# Changing a nanobody against a Moraxella SH3b domain-containing protein

The target is an SH3b domain-containing protein from *Moraxella pluranimalium*.

Target sequence: MLMPSISHARPQCYVDDPTGTPLNVRSTPNGQVIGRLKNGEPLFIIGDAIDSRGRAWLKIIYDTPNGGVEAYIYGEYYSCLDT

Starting nanobody, numbered sequentially along the chain: QVQLVESGGGLVQAGDSLRLSCAASGRTTSIHSMGWFRQAPGKERERVASIGGMFGSTDYADSVKGRFTISRDNAKRTLYLQMNTLKPEDTAVYYCAAISKGDTEYWGQGTQVTVSS

Predicted structure:
């Protein structure tokens, strides 16, 4: 699913892992790793989800060579401006 | 440190409704999800409902879907569990839990819910 409009300057959020290591991107909450994001990369957040243990994940649009896909990152390794 | 205090438990009859509350205090800004768990005598503690994330997504155990509703009031730092159409099998101690950055878990003391037939 593509983002509906880019004219809404949306991601005031970015990857912020205090260790500086790349952030795993997963196909489902707490599921298979399908990629990684570098610290400081902007995030296109479109929702969230709860895994089977009750932990929150952010739902994002993740850019791949074949286009953007819906994916998940653990819900604590990010920061947002003006929040 | 986060402190969680449940309230609202009690003895009710099957088919009744009950609303549980969980007041959170302390350093609550690091909490990224909260939930309700329950433990009946002789059984493992099970997750009942969770809420979290930027948008407040929810998830429910199959046994309570359609009957229970989790919600939160961020201004009051309070988590709720609305329990409708209660059944005897819902009898348990209900615990409020919060998950903070670094996967630190905080738990309340529990509140007893007893549903008689």
């Amino acid at each position: 699913m593509l983002m509906p409009s880019i004219s809404h300057a949306r991601p005031q959020c970015y990857v912020d892992d205090p260790t500086g290591t790349p952030l795993n991107v997963r196909s489902t909450p707490n599921g298979q790793v399908i990629g990684r994001l570098k610290n400081g990369e902007p995030l296109f957040i479109i929702g969230d989800a709860i895994d089977s243990r009750g932990r929150a994940w952010l739902k994002i649009i993740y850019d791949t060579p074949n286009g953007g896909v819906e994916a998940y990152i653990y819900g604590e390794y990010y920061s947002c401006l003006d929040t | 440190q986060v402190q969680l205090v449940e309230s609202g438990g009690g003895l009710v009859q099957a088919g009744d409704s009950l609303r549980l509350s969980c007041a959170a205090s302390g350093r609550t800004t690091s909490i990224h999800s909260m939930g309700w768990f329950r433990q009946a005598p002789g059984k493992e503690r099970e997750r009942v409902a969770s809420i979290g994330g930027m948008f407040g997504s929810t998830d429910y155990a199959d046994s309570v879907k359609g009957r229970f509703t989790i919600s939160r009031d961020n201004a009051k730092r309070t988590l709720y569990l609305q329990m409708n159409t209660l059944k005897p099998e819902d009898t348990a101690v209900y615990y409020c839990a919060a998950i903070s950055k670094g996967d630190t878990e905080y738990w309340g003391q529990g509140t007893q819910v007893t549903v008689s037939s």

All structures and binding outcomes here come from computer predictions, not measurements.

## G52->V

Suppose we introduce G52->V: what happens to predicted binding? It falls sharply. The binder's G52, in CDR2, only grazes the target's D48, I50 and A56, and with valine the model finds no convincing complex. A branched side chain may be too bulky for this gap. The starting design remains the reference, our best design so far.

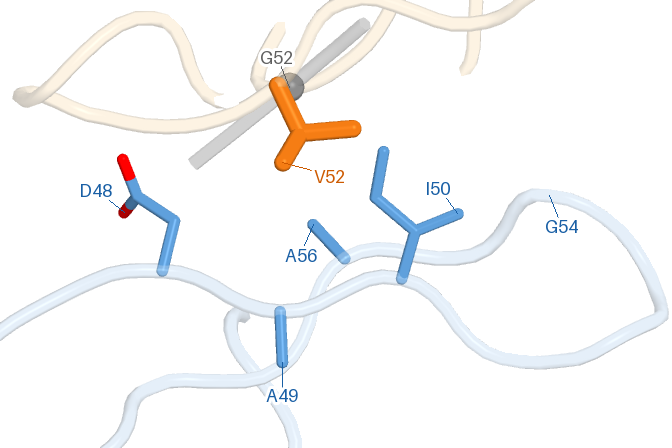
G52->V near the target's D48, I50 and A56, with the old side chain gray, the new one orange and target residues blue. Throughout, dashed lines are the polar contacts of just the one model drawn; some don't hold up in repeat predictions, and the text doesn't count them.

## F55->T/I99->D/K101->R

What's the predicted outcome of F55->T/I99->D/K101->R? A large reduction, with no reliable pose. In the reference, the binder's F55 lies against the target's I45, G47 and D48, while in CDR3, I99 meets target R55 and K101 meets target E76. Losing hydrophobic surface could be costly, but the three changes can't be separated.

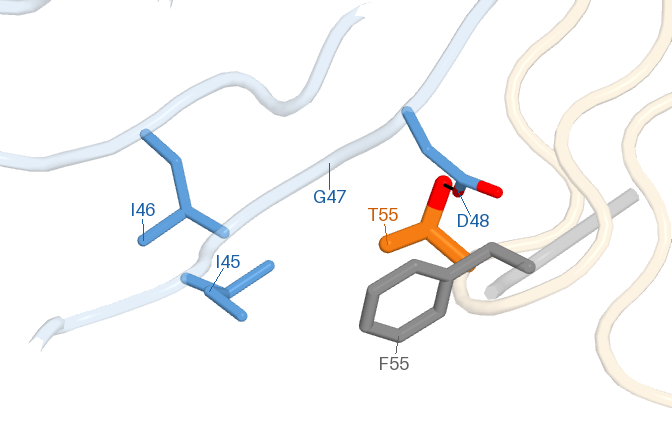
F55->T beside the target's I45, G47 and D48.

## F55->R/S100->N

True or false: F55->R/S100->N is predicted to bind less tightly than the reference. True, and by a wide margin; its placement becomes uncertain. The binder's S100 has only a glancing contact with target E76, so the likelier cause is putting a charge where an aromatic ring rested on target I45 and G47.

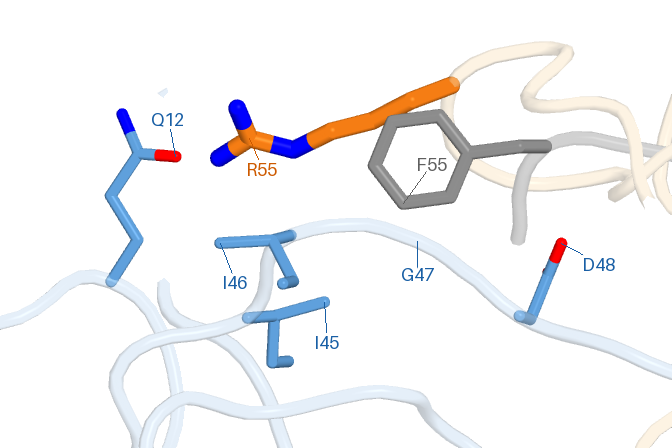
F55->R with the target's I45, G47 and D48.

## S33->A

Does S33->A improve predicted binding? No, it makes it much worse, leaving no dependable pose. The binder's S33, in CDR1, hydrogen-bonds to the backbone of target G54. Alanine removes only the hydroxyl, which suggests that this small polar contact helps anchor the nanobody.

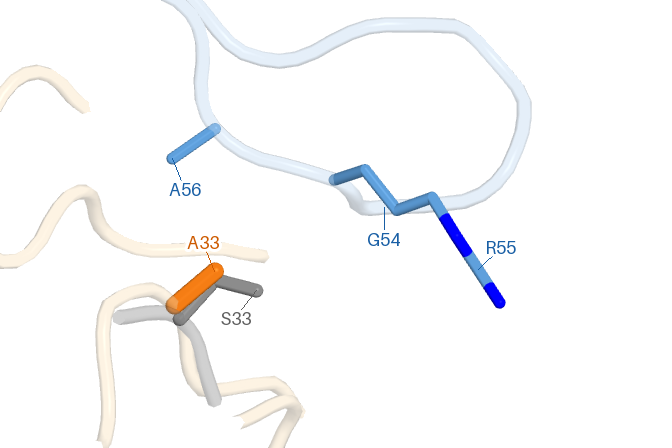
S33->A next to the target's G54, R55 and A56.

## S33->T/G52->I/F55->W

Would S33->T/G52->I/F55->W hurt the binder's modelled grip? Yes, severely, and the model cannot settle on a complex. Threonine keeps a hydroxyl and tryptophan stays aromatic, but all three side chains grow. Since valine at binder position 52 was already enough to lose the pose, isoleucine there is a plausible cause.

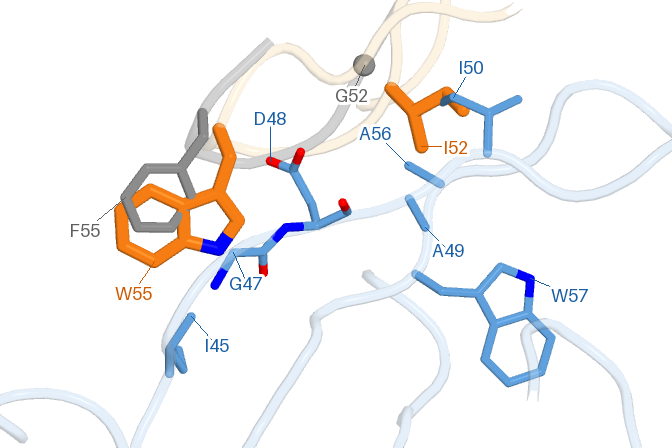
F55->W and G52->I, laid onto the reference pose near the target's I45, D48 and I50.

## G52->S/S57->Y

How does G52->S/S57->Y fare against the reference? It is predicted to fare worse, though it still docks. The binder's new S52 touches and hydrogen-bonds to target D48, and binder S50 gains contact with target I50.

However, the binder's S57 had hydrogen-bonded to both the side chain and backbone of D48. Tyrosine merely lies across target D48, A49 and I50, and binder M54 loses its backbone bond to D48 too. The lost bonds probably outweigh the gains.

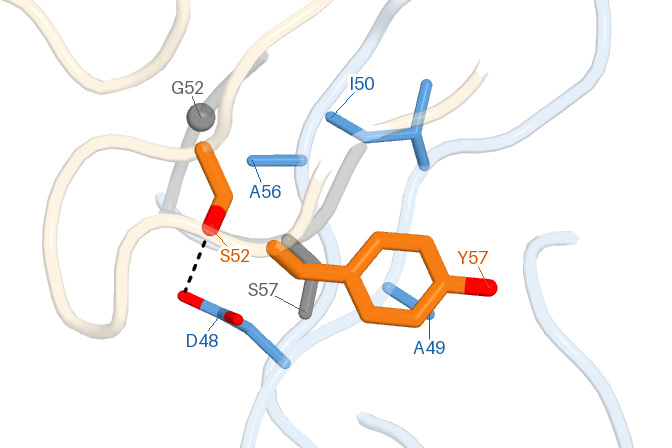
S57->Y and G52->S around the target's D48, A49 and I50.

## G53->N/D59->Q/D103->Y

If we make G53->N/D59->Q/D103->Y, what happens to predicted binding? It drops steeply, and no trustworthy pose emerges. In the reference, binder G53 skims target D48 and A56, D59 rests on target I50, and D103 hydrogen-bonds to target Y74. Tyrosine may not reproduce that bond, though any of the changes could be responsible.

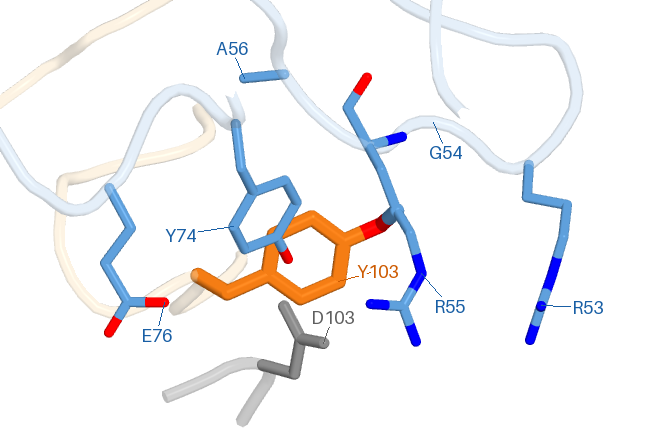
D103->Y among the target's R55, Y74 and E76.

## G52->A

What's the predicted outcome of G52->A? An improvement, and this mutant becomes the reference. Where glycine hardly reached the target, alanine's methyl group nestles against target D48 and I50, and binder S50 also comes into contact with I50. Given the valine result, the gap appears to have room for a methyl group and little more.

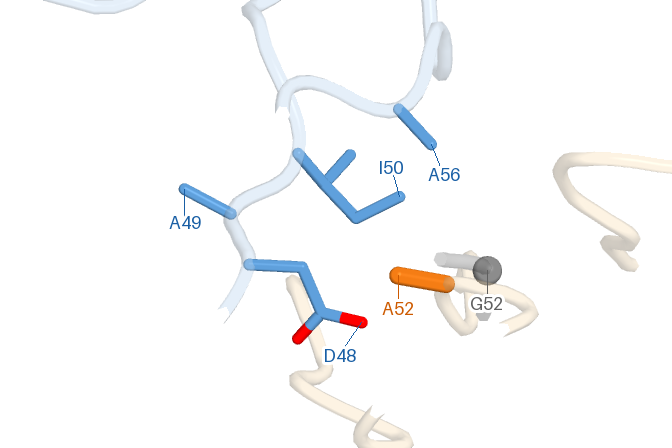
G52->A by the target's D48, I50 and A56.

## H32->L/K101->R

True or false: H32->L/K101->R has weaker predicted binding than the reference. False; it is expected to bind more tightly, and both changes carry forward. Binder H32 lay against target R55, whereas leucine sits on target G75 and E76. Binder R101 keeps lysine's contact with E76 and adds hydrogen bonds to the backbone of target E76 and Y78, a job that suits arginine's several donors.

The binder's D103 also stops pressing on target Y74 and no longer sits close to the like-charged E76. Either change could account for the gain.

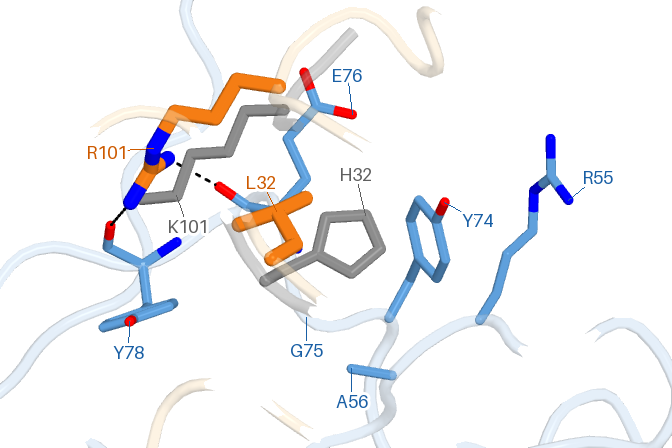
H32->L and K101->R with the target's R55, G75, E76 and Y78.

## I99->P

Does I99->P improve predicted binding? No, it makes it far worse. Binder I99 leans on target R55, but proline touches E76 instead. Binder L32 loses its contact with target G75, and D103 its hydrogen bond to target Y74. Proline's constrained backbone may reshape CDR3 and disturb its neighbors.

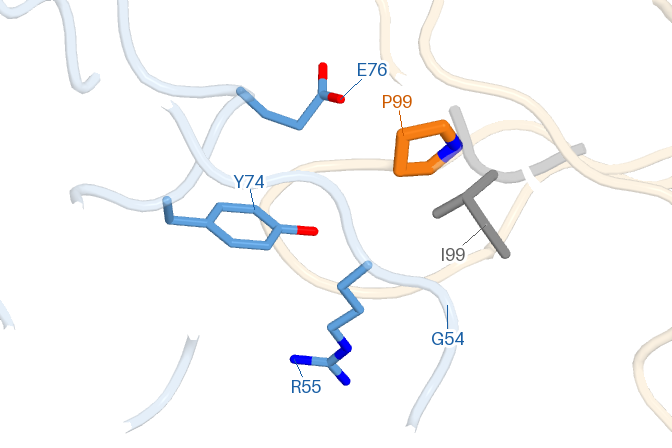
I99->P near the target's R55, Y74 and E76.

## S50->I/D59->S

Would S50->I/D59->S hurt the modelled grip? Yes, it would weaken it greatly. Both binder positions touch the target's I50 before and after, so the damage seems to lie elsewhere. Binder S33 loses its hydrogen bond to target G54, and D103 again sits near the negatively charged target E76. The bulkier isoleucine may nudge the binder out of position.

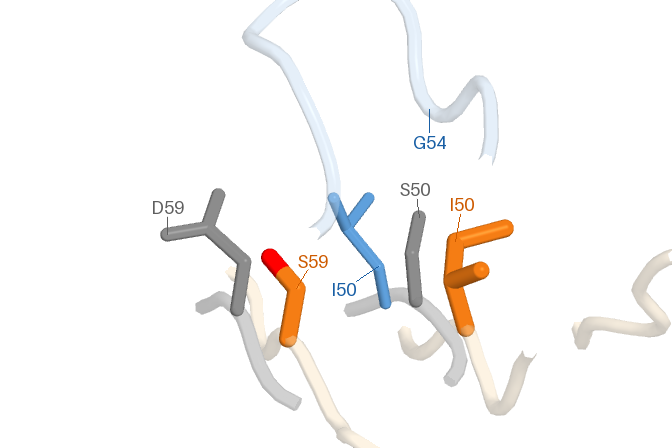
S50->I and D59->S beside the target's I50 and G54.

## D103->N

How does D103->N fare against the reference? About equally in the prediction, so it is not kept. In the current reference, binder D103 forms a salt bridge with target R55 and a hydrogen bond to target Y74. Neutral asparagine keeps only the hydrogen bond, and binder E105 loses its own salt bridge to R55. A negative charge at 103 therefore looks dispensable.

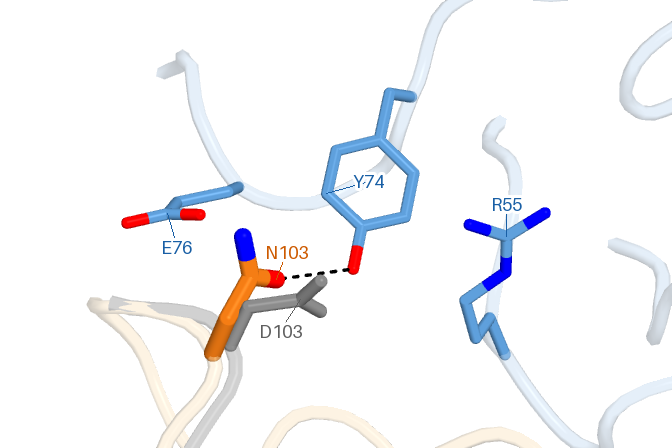
D103->N with the target's R55, Y74 and E76.

## T29->S/L32->N/D103->E

Suppose we introduce T29->S/L32->N/D103->E: what happens to predicted binding? It decreases. Binder position 29 has no consistent target contact either way. Asparagine at 32 only brushes target A56, Y74 and G75, giving up leucine's fit against G75 and E76.

Glutamate at 103 keeps the bonds to target R55 and Y74 and leans on Y74, but brings its charge near E76. Binder M54 also loses touch with target I45. Looser packing and repulsion may both contribute.

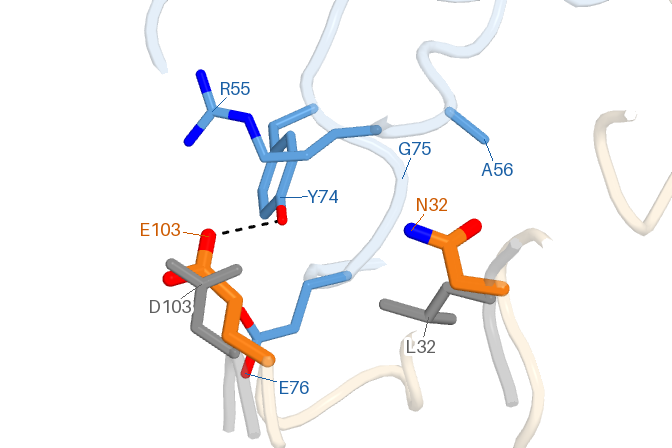
D103->E and L32->N among the target's R55, Y74, G75 and E76.

## L32->I/F55->I/S57->R

What's the predicted outcome of L32->I/F55->I/S57->R? A large reduction, without a credible complex. These changes alter the binder's leucine on target G75 and E76, remove the ring covering target I45 through D48, and replace the serine bonded to D48. Arginine could in principle pair with that aspartate, but nothing suggests it compensates here.

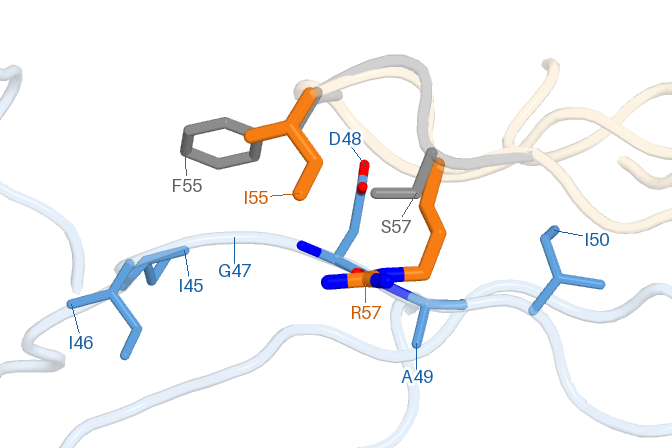
F55->I and S57->R, laid onto the reference pose along the target's I45 to I50.

## F55->H/S57->Y

True or false: F55->H/S57->Y is predicted to bind less tightly than the reference. True, much less tightly, and the pose is unresolved. An earlier mutant with binder Y57 still docked, which casts suspicion on histidine, although that mutant differed elsewhere too. Its smaller, more polar ring may cover target I45 and I46 poorly.

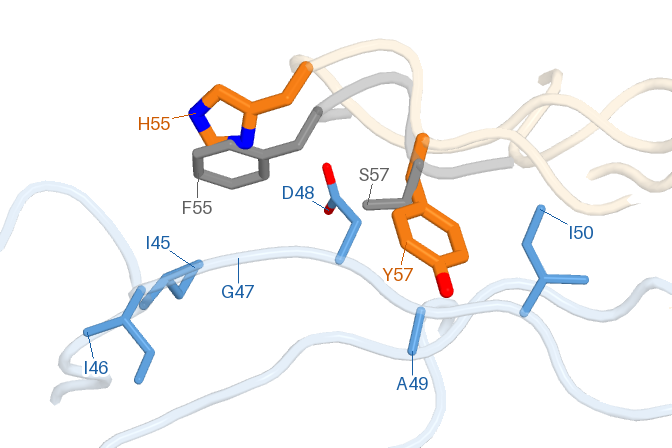
F55->H and S57->Y along the target's I45 to I50.

## A52->W/F55->K/R101->F

Does A52->W/F55->K/R101->F improve predicted binding? No, it makes it far worse, with no well-defined pose. Tryptophan likely overfills the space by target D48 and I50, and lysine puts a charge by target I45. Phenylalanine cannot make arginine's side-chain hydrogen bonds to the backbone of target E76 and Y78. Any of these might suffice.

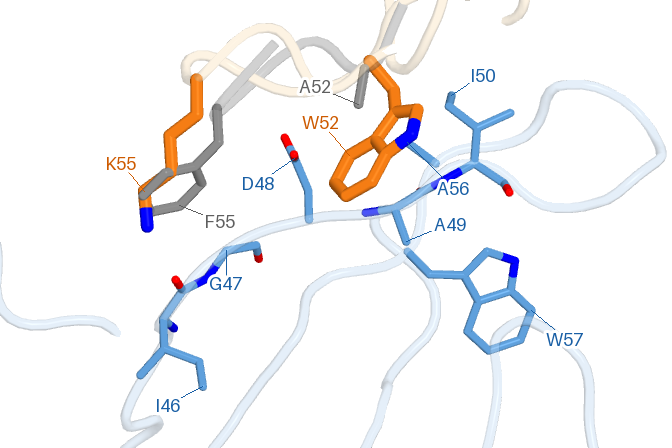
F55->K and A52->W, laid onto the reference pose near the target's G47, D48 and I50.

## G53->M/I99->F/D103->N

Would G53->M/I99->F/D103->N hurt the modelled grip? No, it would improve it, and all three changes are kept. Binder M53, like the glycine before it, only grazes target D48. F99 takes over isoleucine's contact with target R55, where an aromatic ring could suit arginine's flat, charged end. N103 gives up the salt bridge to R55 but holds the bond to target Y74.

Binder L32 loses contact with target G75, and M54 with target L58. D103->N alone was roughly neutral, pointing to the other changes or the combination, but the contacts don't clearly explain the gain.

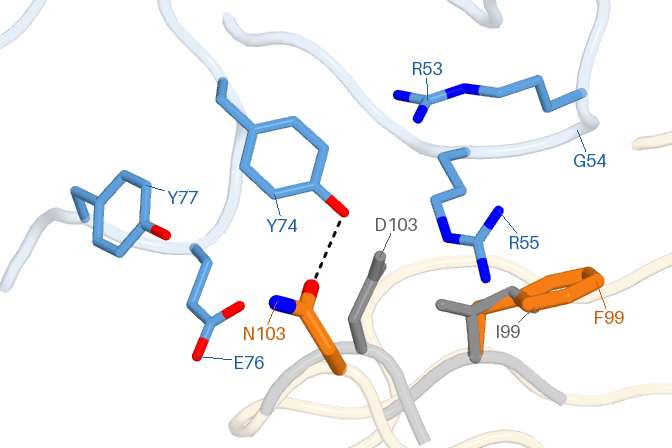
D103->N and I99->F near the target's R55, Y74 and E76.

## What the target wants from a binder

The best design overall carries H32->L/G52->A/G53->M/I99->F/K101->R/D103->N. Its interface is confidently modelled, and it is predicted to bind far better than the starting nanobody.

Final sequence: QVQLVESGGGLVQAGDSLRLSCAASGRTTSILSMGWFRQAPGKERERVASIAMMFGSTDYADSVKGRFTISRDNAKRTLYLQMNTLKPEDTAVYYCAAFSRGNTEYWGQGTQVTVSS

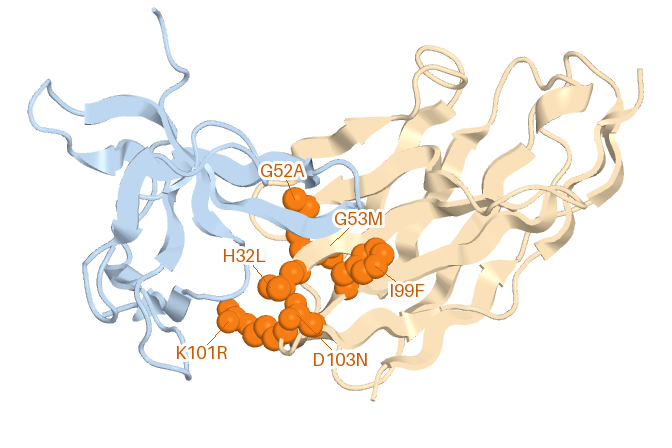
The final complex, with the target pale blue, the binder pale orange and side chains that differ from the start as orange spheres.

Along the target's I45 to I50, the predictions favor a closely fitted CDR2. That means phenylalanine at binder position 55, serine at 57 to hydrogen-bond with target D48, and alanine at 52 to fill the gap by D48 and I50. Every mutant replacing F55 or S57 does worse, although each also carries other changes.

Around the target's G54 and R55, they favor the hydroxyl of binder S33 and a hydrophobic side chain at 99, with phenylalanine in the best design. Near target Y74 to Y78, they favor leucine at 32 together with arginine at 101, and a short hydrogen-bonding residue, aspartate or asparagine, at 103.

The clearest predicted liabilities are valine at binder position 52, and probably anything larger, along with loss of the hydroxyl at 33 and proline at 99. Combined changes also argue for caution with S50->I/D59->S and with negative charge close to the target's E76.